# Fitting an antibody to an acidic patch on a nucleotidyltransferase

A surface that mixes carboxylates with greasy side chains poses an awkward problem. Its charges need partners if they are to give up their water, while its hydrocarbon needs a close fit. The target here, a predicted nucleotidyltransferase from Cyclobacteriaceae, presents such a surface across helices and neighbouring loops.

Target sequence: MKTGLSKEVWNEITEVFEKFTKINQVILFGSRAMGNFREGSDIDLAVKGDHIVLKDLLDIEVALEDLELIYKIDLVDFNKINNPELQAHIDRVGMVVYSKKMNKIDTTSLKTS

The starting antibody Fv: VH: QVQLVQSGAEVKKPGASVKVSCKASGYTFTSYFLHWVRQAPGQGLEWMGWINPLNGETNYTQMFQGRVTMTRDTSISTAYMEVSRLRSDDTAVYYCARGPAEPGQRGGLGVWGKGTTVTVSS VL: QSALTQPPSASGSPGQSVTISCTGTSSDIGRFRSVSWYQQHPGKAPKLMIYEVSKRPSGVPDRFSGSKSGNTASLTVSGLQAEDEADYYCSSKVGRAVRVFGGGTKLTVL

Modelled complex:
């Protein structure tokens, strides 16, 4: 996948989300999803899950920071997005990078509407 | 096999400079902060700072501001730490270190170089 | 004071348990996923024994355990063995990848 991030980096990020059972999916958006990123671009992630509250997001942010990656990782709760342009952007270009382990779906097919 | 391989021992006179290298392998060098930690003989570990290898940004402990310079060469996956105006109390083992050693480890320094002994004596 | 305080020494006999404390201010320890513990044998690099207060890396025996209460983190070494004789350091994260270490504790196995 042309996200500009190695499998090593993605494995570390997805292992964080595996520890948070409320999280069902994580969707990459922004420049890394569109393929127009720079080497140091942010990692923009939208999370979907069950009854996500602020403490859940804060705990995930601490866990991601503890990976010691040089990238800024921005999290949003998909169900609390109130910006229609952001929602449309994610719907159009979002890439599923993590699904809760049940029946994992090939994420390459989810790039477009 | 994430590895950090450091340069060999150095003997210096007071007032000189020393530059220690740390060559990384087994991972994407520019994706992770790299740390430097020193340890004087018979003393504890002292965090010196980190470097962001992608852009060269650094963050030093205040005690090392003005005398320590951390740099890197991304083409050979190597970080450097230089101490100028050496004093006898700069005699120490200097370590480079990285956060996680494997997926799932977080919040600690999991990968260490073997250390570089720098001796400052007149 | 930003330094973490550890006792300078601890000791125990083989098979016993020893607990090493690490005390800081609320800003050093109290925000609490970042405490780690390191073992260092003479002439060797430090080895990560505990991360995120209580988790063990692969290959670290389960007789090493970590905990915290208030501003104090603790490392407990149970079933003490001769090879556990080493220096032990705590560390806490105090900013973005910024760390502080305790002064170290020399553990002697009697």
């Amino acid at each position: 996948m042309k996200t500009g991030l190695s499998k090593e980096v993605w494995n570390e990020i997805t292992e964080v989300f595996e520890k948070f059972t409320k999280i069902n999916q994580v969707i990459l958006f922004g420049s890394r999803a569109m393929g127009n990123f720079r080497e140091g671009s942010d990692i923009d992630l939208a999370v979907k899950g069950d009854h996500i509250v602020l403490k859940d997001l804060l705990d995930i942010e601490v866990a991601l920071e503890d990976l010691e990656l040089i990238y800024k990782i921005d999290l949003v709760d998909f169900n609390k997005i109130n910006n229609p342009e952001l929602q449309a952007h994610i719907d159009r270009v979002g890439m599923v990078v993590y699904s809760k382990k049940m029946n994992k779906i090939d994420t390459t097919s989810l790039k477009t509407s | 096999q994430v590895q950090l391989v450091q340069s060999g021992a150095e003997v210096k006179k007071p007032g000189a400079s020393v530059k220690v290298s740390c060559k990384a392998s087994g991972y994407t060098f520019t994706s992770y902060f790299l740390h430097w930690v020193r340890q004087a003989p018979g003393q504890g570990l002292e965090w010196m700072g980190w470097i962001n290898p992608l852009n060269g940004e650094t963050n030093y402990t205040q005690m090392f501001q003005g005398r320590v310079t951390m740099t890197r060469d991304t083409s050979i996956s190597t970080a450097y730490m230089e101490v100028s105006r050496l004093r006898s109390d700069d005699t120490a083992v200097y370590y480079c270190a990285r956060g996680p050693a494997e997926p799932g480890q977080r919040g600690g320094l999991g990968v260490w170089g073997k250390g570089t002994t720098v001796t400052v004596s007149s | 004071q930003s330094a973490l305080t550890q006792p300078p020494s601890a000791s125990g006999s083989p098979g016993q348990s020893v607990t090493i404390s690490c005390t800081g201010t609320s800003s050093d320890i109290g925000r609490f996923r970042s405490v780690s513990w390191y073992q260092q044998h003479p002439g060797k690099a430090p080895k990560l024994m505990i991360y995120e207060v209580s988790k063990r890396p692969s290959g670290v025996p389960d007789r090493f355990s970590g905990s915290k209460s208030g501003n104090t983190a603790s490392l407990t070494v149970s079933g003490l063995q001769a090879e556990d004789e080493a220096d032990y350091y705590c560390s806490s994260k105090v900013g973005r990848a910024v760390r502080v270490f305790g002064g170290g504790t020399k553990l002697t196995v009697l």

Every structure and effect below comes from computational prediction, and no binding has been measured. Residues are numbered sequentially along each chain, not by an antibody scheme. Each mutant is built on the best design so far, called the template, and compared with it.

1. Is heavy-chain p.Tyr27Met plus p.Leu54Phe a neutral change for binding? No, it is predicted to be detrimental. Heavy-chain position 27 has no steady target contact either way, and Phe54 in CDR-H2 rests against target Glu39, Gly40 and Ile70, just as leucine does. Elsewhere, target Lys19 gains a salt bridge to light-chain Glu52 but also a like-charged neighbour, light-chain Lys55. Neither mutation can be singled out, and both are dropped.

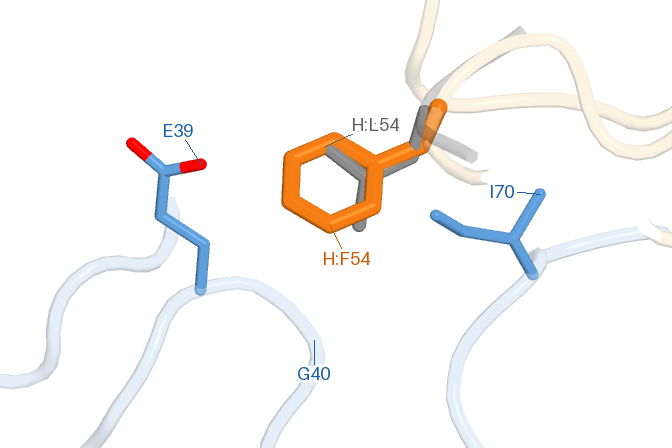
Heavy-chain p.Leu54Phe, with the old side chain in gray, the new one in orange, and target Glu39, Gly40 and Ile70 in blue. In every panel, a dashed line is a polar contact in that particular model; some don't hold up in repeat predictions, and the text doesn't count them.

2. How does light-chain p.Phe32Asn with p.Arg99Lys look for binding? Promising: predicted binding improves. In CDR-L1, a phenylalanine with no steady contact becomes a small polar residue that grazes target Val62. In CDR-L3, lysine keeps arginine's salt bridge to target Glu68. Shedding an idle aromatic ring may help, though the two effects cannot be separated. This mutant becomes the template.

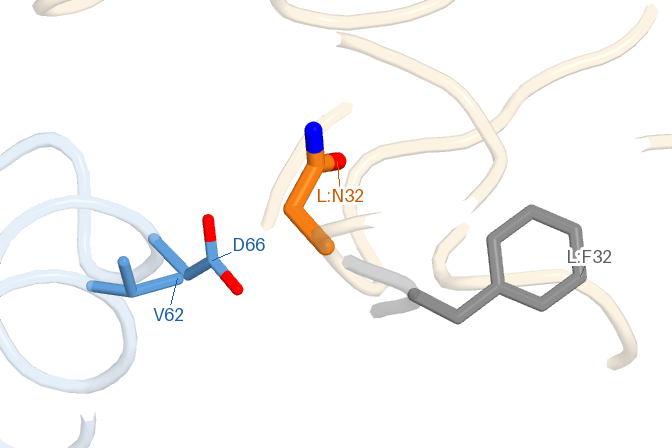
Light-chain p.Phe32Asn near target Val62 and Asp66, with the old binder laid onto the new pose.

3. Do heavy-chain p.Pro103Phe and p.Gly104Thr, with light-chain p.Gly95Ala, raise, lower or preserve binding? They lower it sharply in the prediction. Of the original residues, only heavy-chain Gly104 reaches the target, brushing its Glu12. The mutant cannot be placed reliably, so its contacts are unknown. Replacing proline and glycines may disturb the shapes of CDR-H3 and CDR-L3.

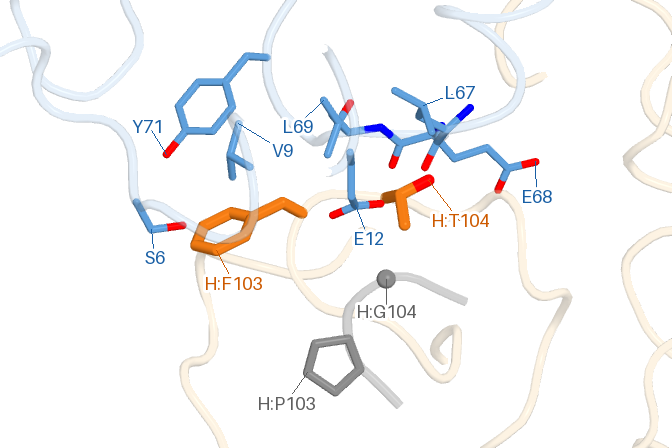
Heavy-chain p.Pro103Phe and p.Gly104Thr laid onto the template's pose, near target Val9, Glu12 and Leu69.

4. How would binding shift if the heavy chain took on p.Phe33Leu and p.Arg106Trp? It is expected to weaken. In CDR-H1, Phe33 lies against target Glu68, Leu69 and Ile70, whereas leucine makes only a backbone hydrogen bond with Glu68. In CDR-H3, tryptophan removes a positive charge beside target Lys19 and trades packing on target Asp66 and Leu67 for Val16 and Lys19. The lost packing may outweigh the gain, and the template stands.

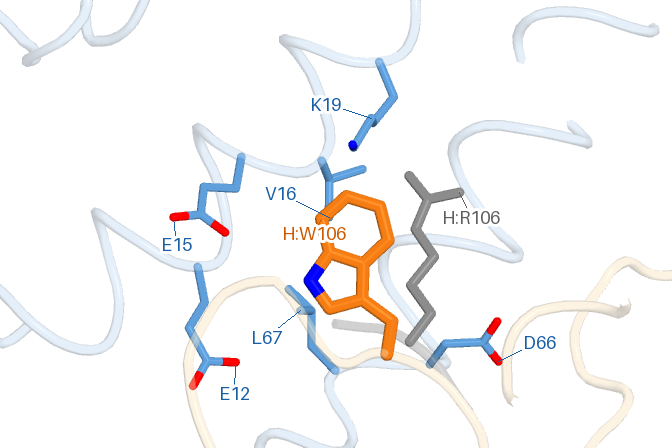
Heavy-chain p.Arg106Trp near target Val16, Lys19, Asp66 and Leu67, with the old binder laid onto the new pose.

5. How is binding affected by heavy-chain p.Leu54Ala and p.Gly104Leu plus light-chain p.Asn32Val? Very negatively, the prediction says. In the template, heavy-chain Leu54 covers target Glu39 and Ile70, while the other two residues skim target Glu12 and Val62. No trustworthy arrangement emerges for the mutant. Trimming the leucine or crowding the glycine's place in the loop could each be responsible.

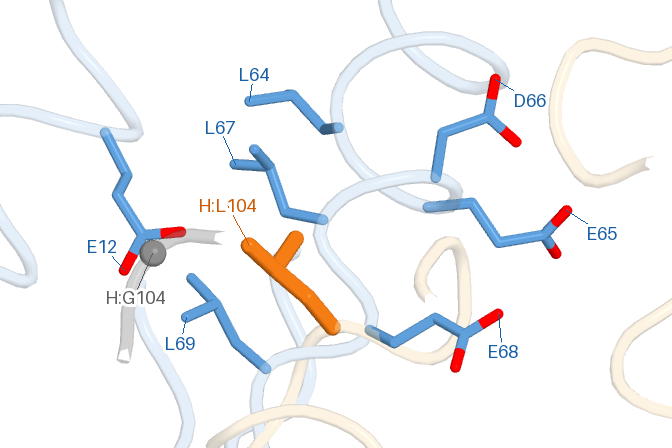
Heavy-chain p.Gly104Leu laid onto the template's pose, near target Glu12 and Leu64 through Leu69.

6. Is binding preserved, improved or reduced following heavy-chain p.Phe33Leu alone? Predicted binding is greatly reduced. Leucine touches target Glu68 and forms a backbone hydrogen bond with it, but gives up the ring's contacts with target Leu69 and Ile70. In this template, the smaller side chain apparently cannot reach that hydrophobic stretch, so phenylalanine stays.

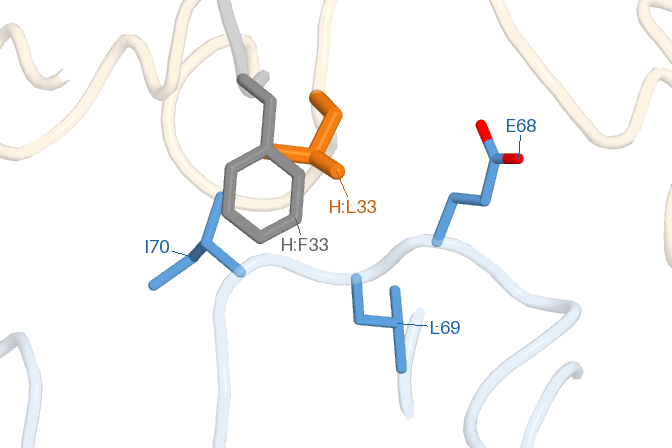
Heavy-chain p.Phe33Leu beside target Glu68, Leu69 and Ile70.

7. Is light-chain p.Arg33Val neutral as far as binding goes? Yes, about neutral as modelled. This CDR-L1 residue exchanges a glancing contact with target Asp66 for one with target Val62. The arginine makes no steady salt bridge, which may be why its charge is dispensable. The mutation is not kept.

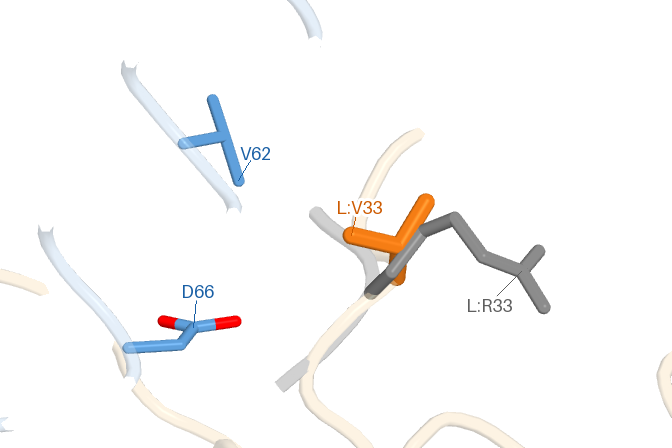
Light-chain p.Arg33Val near target Val62 and Asp66, with the old binder laid onto the new pose.

8. How does heavy-chain p.Pro100Met look for binding? Unremarkable, with predicted binding essentially unchanged. Neither residue at this CDR-H3 position holds on to the target. Heavy-chain Arg106 does move away from the charge of target Lys19 and onto target Val16, and light-chain Asn32 gains a hydrogen bond to target Asp59. These shifts look helpful but bring no clear gain, so the template remains.

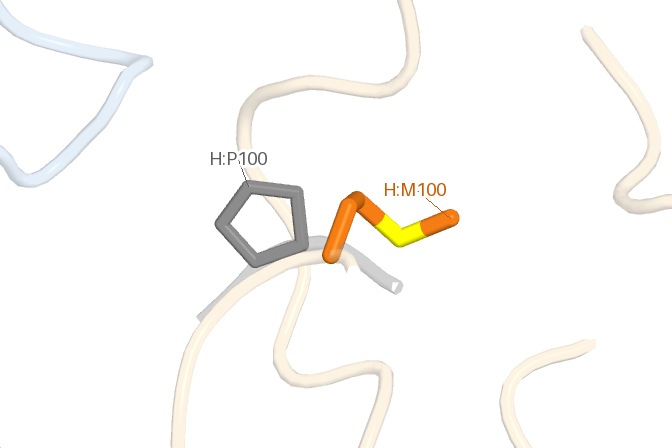
Heavy-chain p.Pro100Met, with the old binder laid onto the new pose and no target residue close enough to draw.

9. Does light-chain p.Gly95Pro raise, lower or preserve binding? It lowers it, by prediction. Neither residue makes steady target contact, but neighbouring light-chain Arg96 loses its hydrogen bond to the backbone of target Ile70. Proline restricts backbone angles that glycine allows, so it may bend CDR-L3 unfavorably.

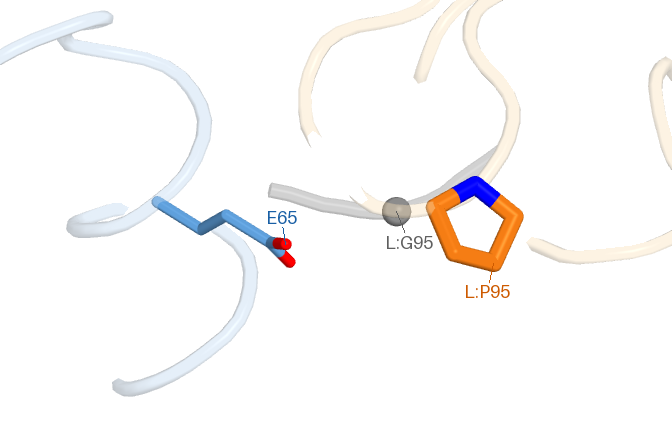
Light-chain p.Gly95Pro near target Glu65.

10. How would binding shift with heavy-chain p.Pro100Met and p.Arg106Trp plus light-chain p.Arg31Gln? It is expected to strengthen. Heavy-chain Trp106 keeps arginine's packing on target Asp66 and Leu67 and extends across target Glu15, Val16 and Lys19, without the charge repulsion. Heavy-chain Met100 makes no steady contact, and light-chain Gln31 gives up a faint touch on target Val62. A broad ring spanning both helical stretches is a plausible explanation, although it is not tested alone. All three mutations enter the template.

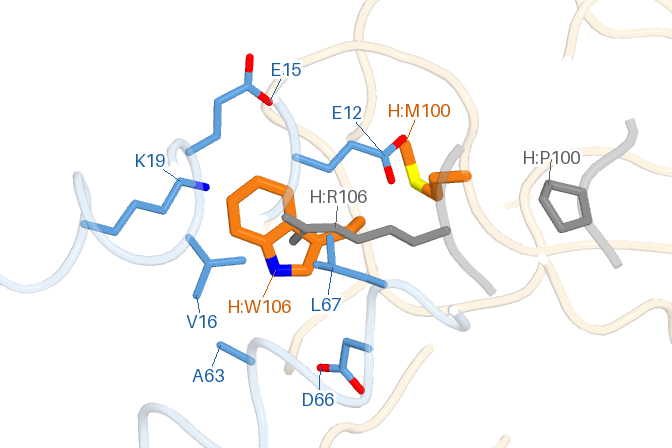
Heavy-chain p.Arg106Trp and p.Pro100Met with target Glu15, Val16, Lys19, Asp66 and Leu67.

11. How is binding affected by heavy-chain p.Phe33Leu in this new template? Positively, in the prediction. Both residues make the backbone hydrogen bond with target Glu68. Leucine sheds packing on target Glu68 and Leu69, but this time holds on to Ile70. Heavy-chain Trp106 also reaches target Ala63, and light-chain Asn32 bonds to the backbone of target Leu58, although hydrogen bonds to target Asp66 and Tyr71 disappear. The smaller side chain may let the remodelled interface settle differently. A mutation that was very costly earlier is now carried forward.

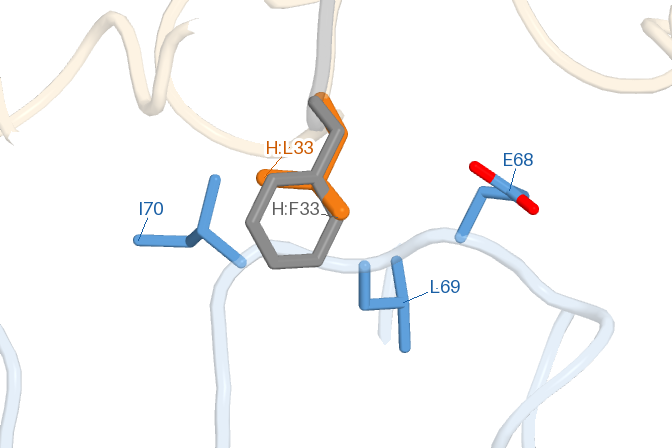
Heavy-chain p.Phe33Leu next to target Glu68, Leu69 and Ile70.

12. Is binding preserved, improved or reduced following light-chain p.Lys93Arg? Preserved, as computed. This CDR-L3 lysine forms salt bridges with target Glu65 and Asp66. Arginine keeps the Asp66 bridge, leans against Glu65 and hydrogen-bonds to the backbone of target Val62. The trade appears even, and lysine stays.

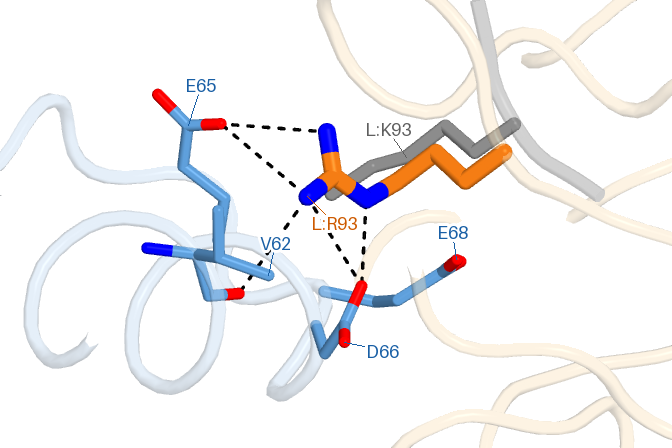
Light-chain p.Lys93Arg among target Val62, Glu65, Asp66 and Glu68.

13. Is heavy-chain p.Gly104Trp with light-chain p.Lys93His a neutral change? No, it is predicted to be severely detrimental. In the template, the backbone of heavy-chain Gly104 hydrogen-bonds to target Lys19, and light-chain Lys93 pairs with target Glu65 and Asp66. The mutant's position on the target is too uncertain to read. Histidine, shorter and mostly uncharged, probably replaces lysine poorly, and tryptophan may not fit where glycine does.

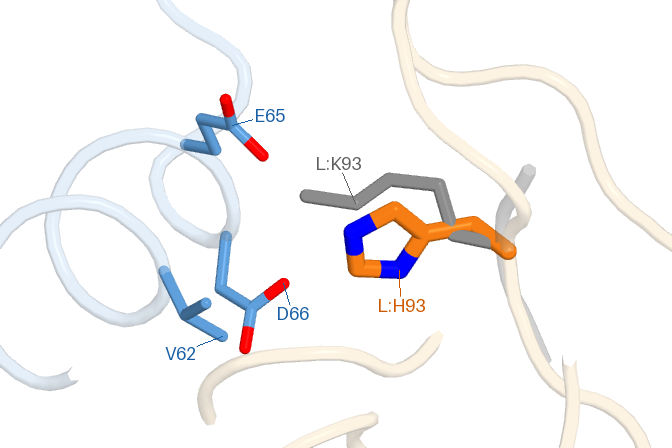
Light-chain p.Lys93His with target Val62, Glu65 and Asp66.

14. How does heavy-chain p.Ser31Asp look for binding? Poor; modelled binding deteriorates. This CDR-H1 residue keeps its backbone hydrogen bond with target Ile70 and adds packing on target Val9 and Tyr71, plus a hydrogen bond to the latter. Those gains do not explain the result. The cost may come from adding a carboxylate to an acidic site, or from shifts elsewhere: light-chain Glu52 nears target Asp66, and light-chain Asn32 lets go of target Leu58.

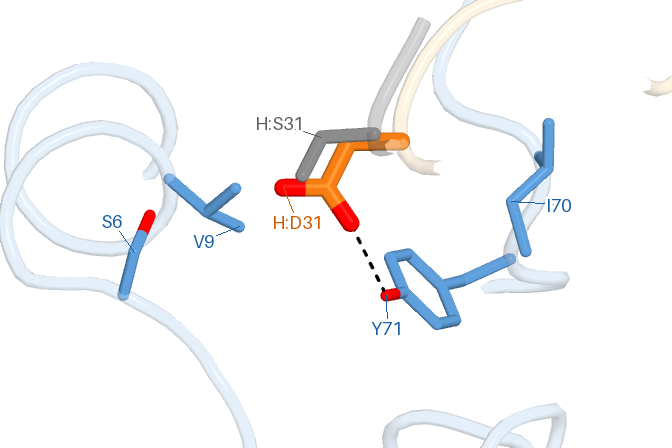
Heavy-chain p.Ser31Asp near target Ser6, Val9, Ile70 and Tyr71.

15. Do heavy-chain p.Thr28Asp, p.Ser31Tyr and p.Tyr32Met raise, lower or preserve binding? They lower predicted binding steeply. Within CDR-H1, Asp28 loses threonine's hydrogen bond to target Glu8. Met32 touches only target Glu68, whereas tyrosine covers target Glu8, Glu12 and Leu69 and hydrogen-bonds to Glu12. Heavy-chain Tyr31 adds contact with target Ser6 and Val9, evidently too little to compensate. Removing hydroxyl partners from the target's glutamates is one likely cost.

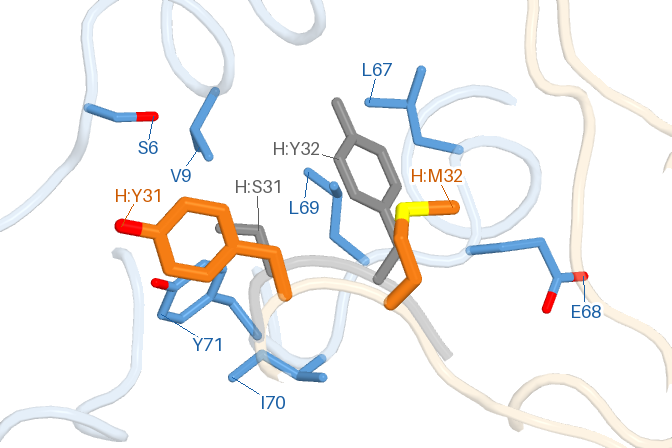
Heavy-chain p.Ser31Tyr and p.Tyr32Met near target Ser6, Val9 and Leu67 through Tyr71.

16. How would binding shift if the heavy chain took on p.Asn52Ile? The prediction is that it would hardly shift. Both side chains rest on target Ile70 from CDR-H2. Light-chain Ser34 and Arg96 gain hydrogen bonds to target Asp66 and Ile70 respectively, yet neither these nor the extra hydrocarbon yields a clear benefit. Asparagine stays.

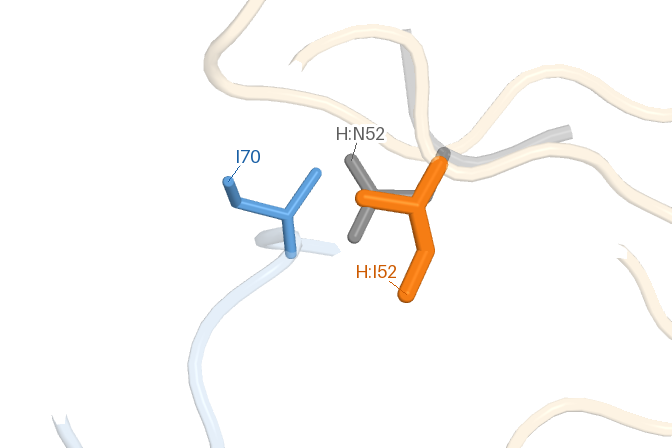
Heavy-chain p.Asn52Ile beside target Ile70.

17. How is binding affected by heavy-chain p.Asn52Leu with p.Pro103Lys? Very negatively, as modelled. Heavy-chain Leu52 still meets target Ile70, and heavy-chain Lys103 lies against target Glu15, which proline only grazes. However, other heavy-chain contacts give way: Leu33 leaves target Ile70, Gly104 loses its bond to target Lys19, and Trp106 leaves target Ala63. Since isoleucine is tolerated at heavy-chain position 52, suspicion falls on losing the proline, though leucine's different shape could also matter.

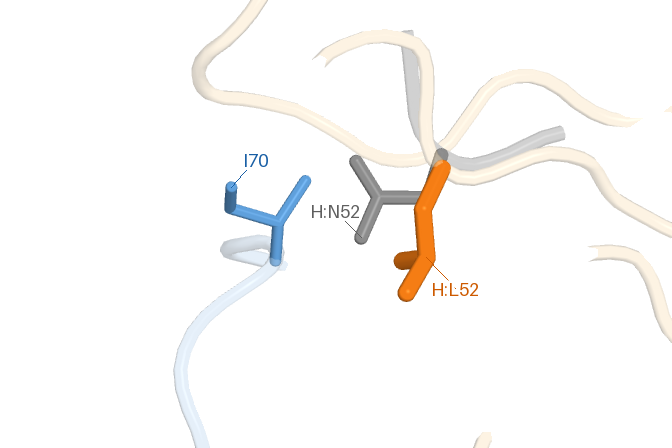
Heavy-chain p.Asn52Leu beside target Ile70.

The best design is mutant 11, which has a confidently modelled interface and is predicted to bind far better than the start. It carries heavy-chain p.Phe33Leu, p.Pro100Met and p.Arg106Trp, with light-chain p.Arg31Gln, p.Phe32Asn and p.Arg99Lys.

Its sequence: VH: QVQLVQSGAEVKKPGASVKVSCKASGYTFTSYLLHWVRQAPGQGLEWMGWINPLNGETNYTQMFQGRVTMTRDTSISTAYMEVSRLRSDDTAVYYCARGMAEPGQWGGLGVWGKGTTVTVSS VL: QSALTQPPSASGSPGQSVTISCTGTSSDIGQNRSVSWYQQHPGKAPKLMIYEVSKRPSGVPDRFSGSKSGNTASLTVSGLQAEDEADYYCSSKVGRAVKVFGGGTKLTVL

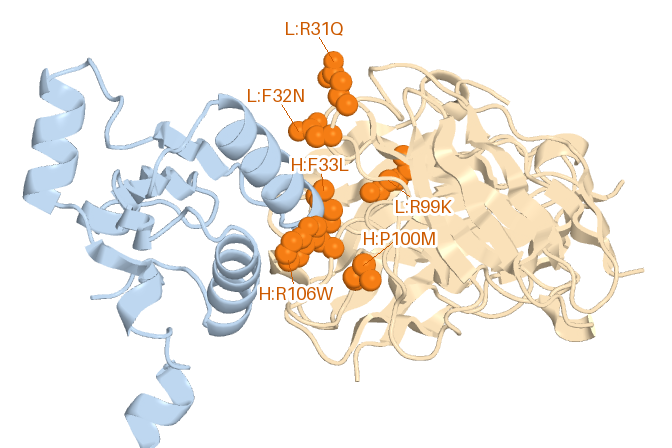
The whole final complex, with the target in pale blue, the binder in pale orange and side chains that differ from the start as orange spheres.

So what does this target want? The predictions favor a broad aromatic residue at heavy-chain 106, spanning the target's helical surface around Val16, Lys19 and Leu67. They favor enclosing target Ile70 with heavy-chain 33, 52 and 54. Leucine serves at 54 and either asparagine or isoleucine at 52, while leucine beats phenylalanine at 33 only in the later template, where it still reaches Ile70.

Around that packing, the favored design gives the target's acids partners. Light-chain 93 and 99 supply positive side chains for target Glu65, Asp66 and Glu68, and light-chain Asn32 hydrogen-bonds to target Asp59. Heavy-chain Thr28, Tyr32 and His35 do the same for target Glu8, Glu12 and Glu68.

The predictions argue against adding acids to CDR-H1, and against disturbing heavy-chain Pro103 and Gly104 or light-chain Gly95, although much of that evidence comes from combined mutations. They also favor retesting a rejected mutation once its surroundings change.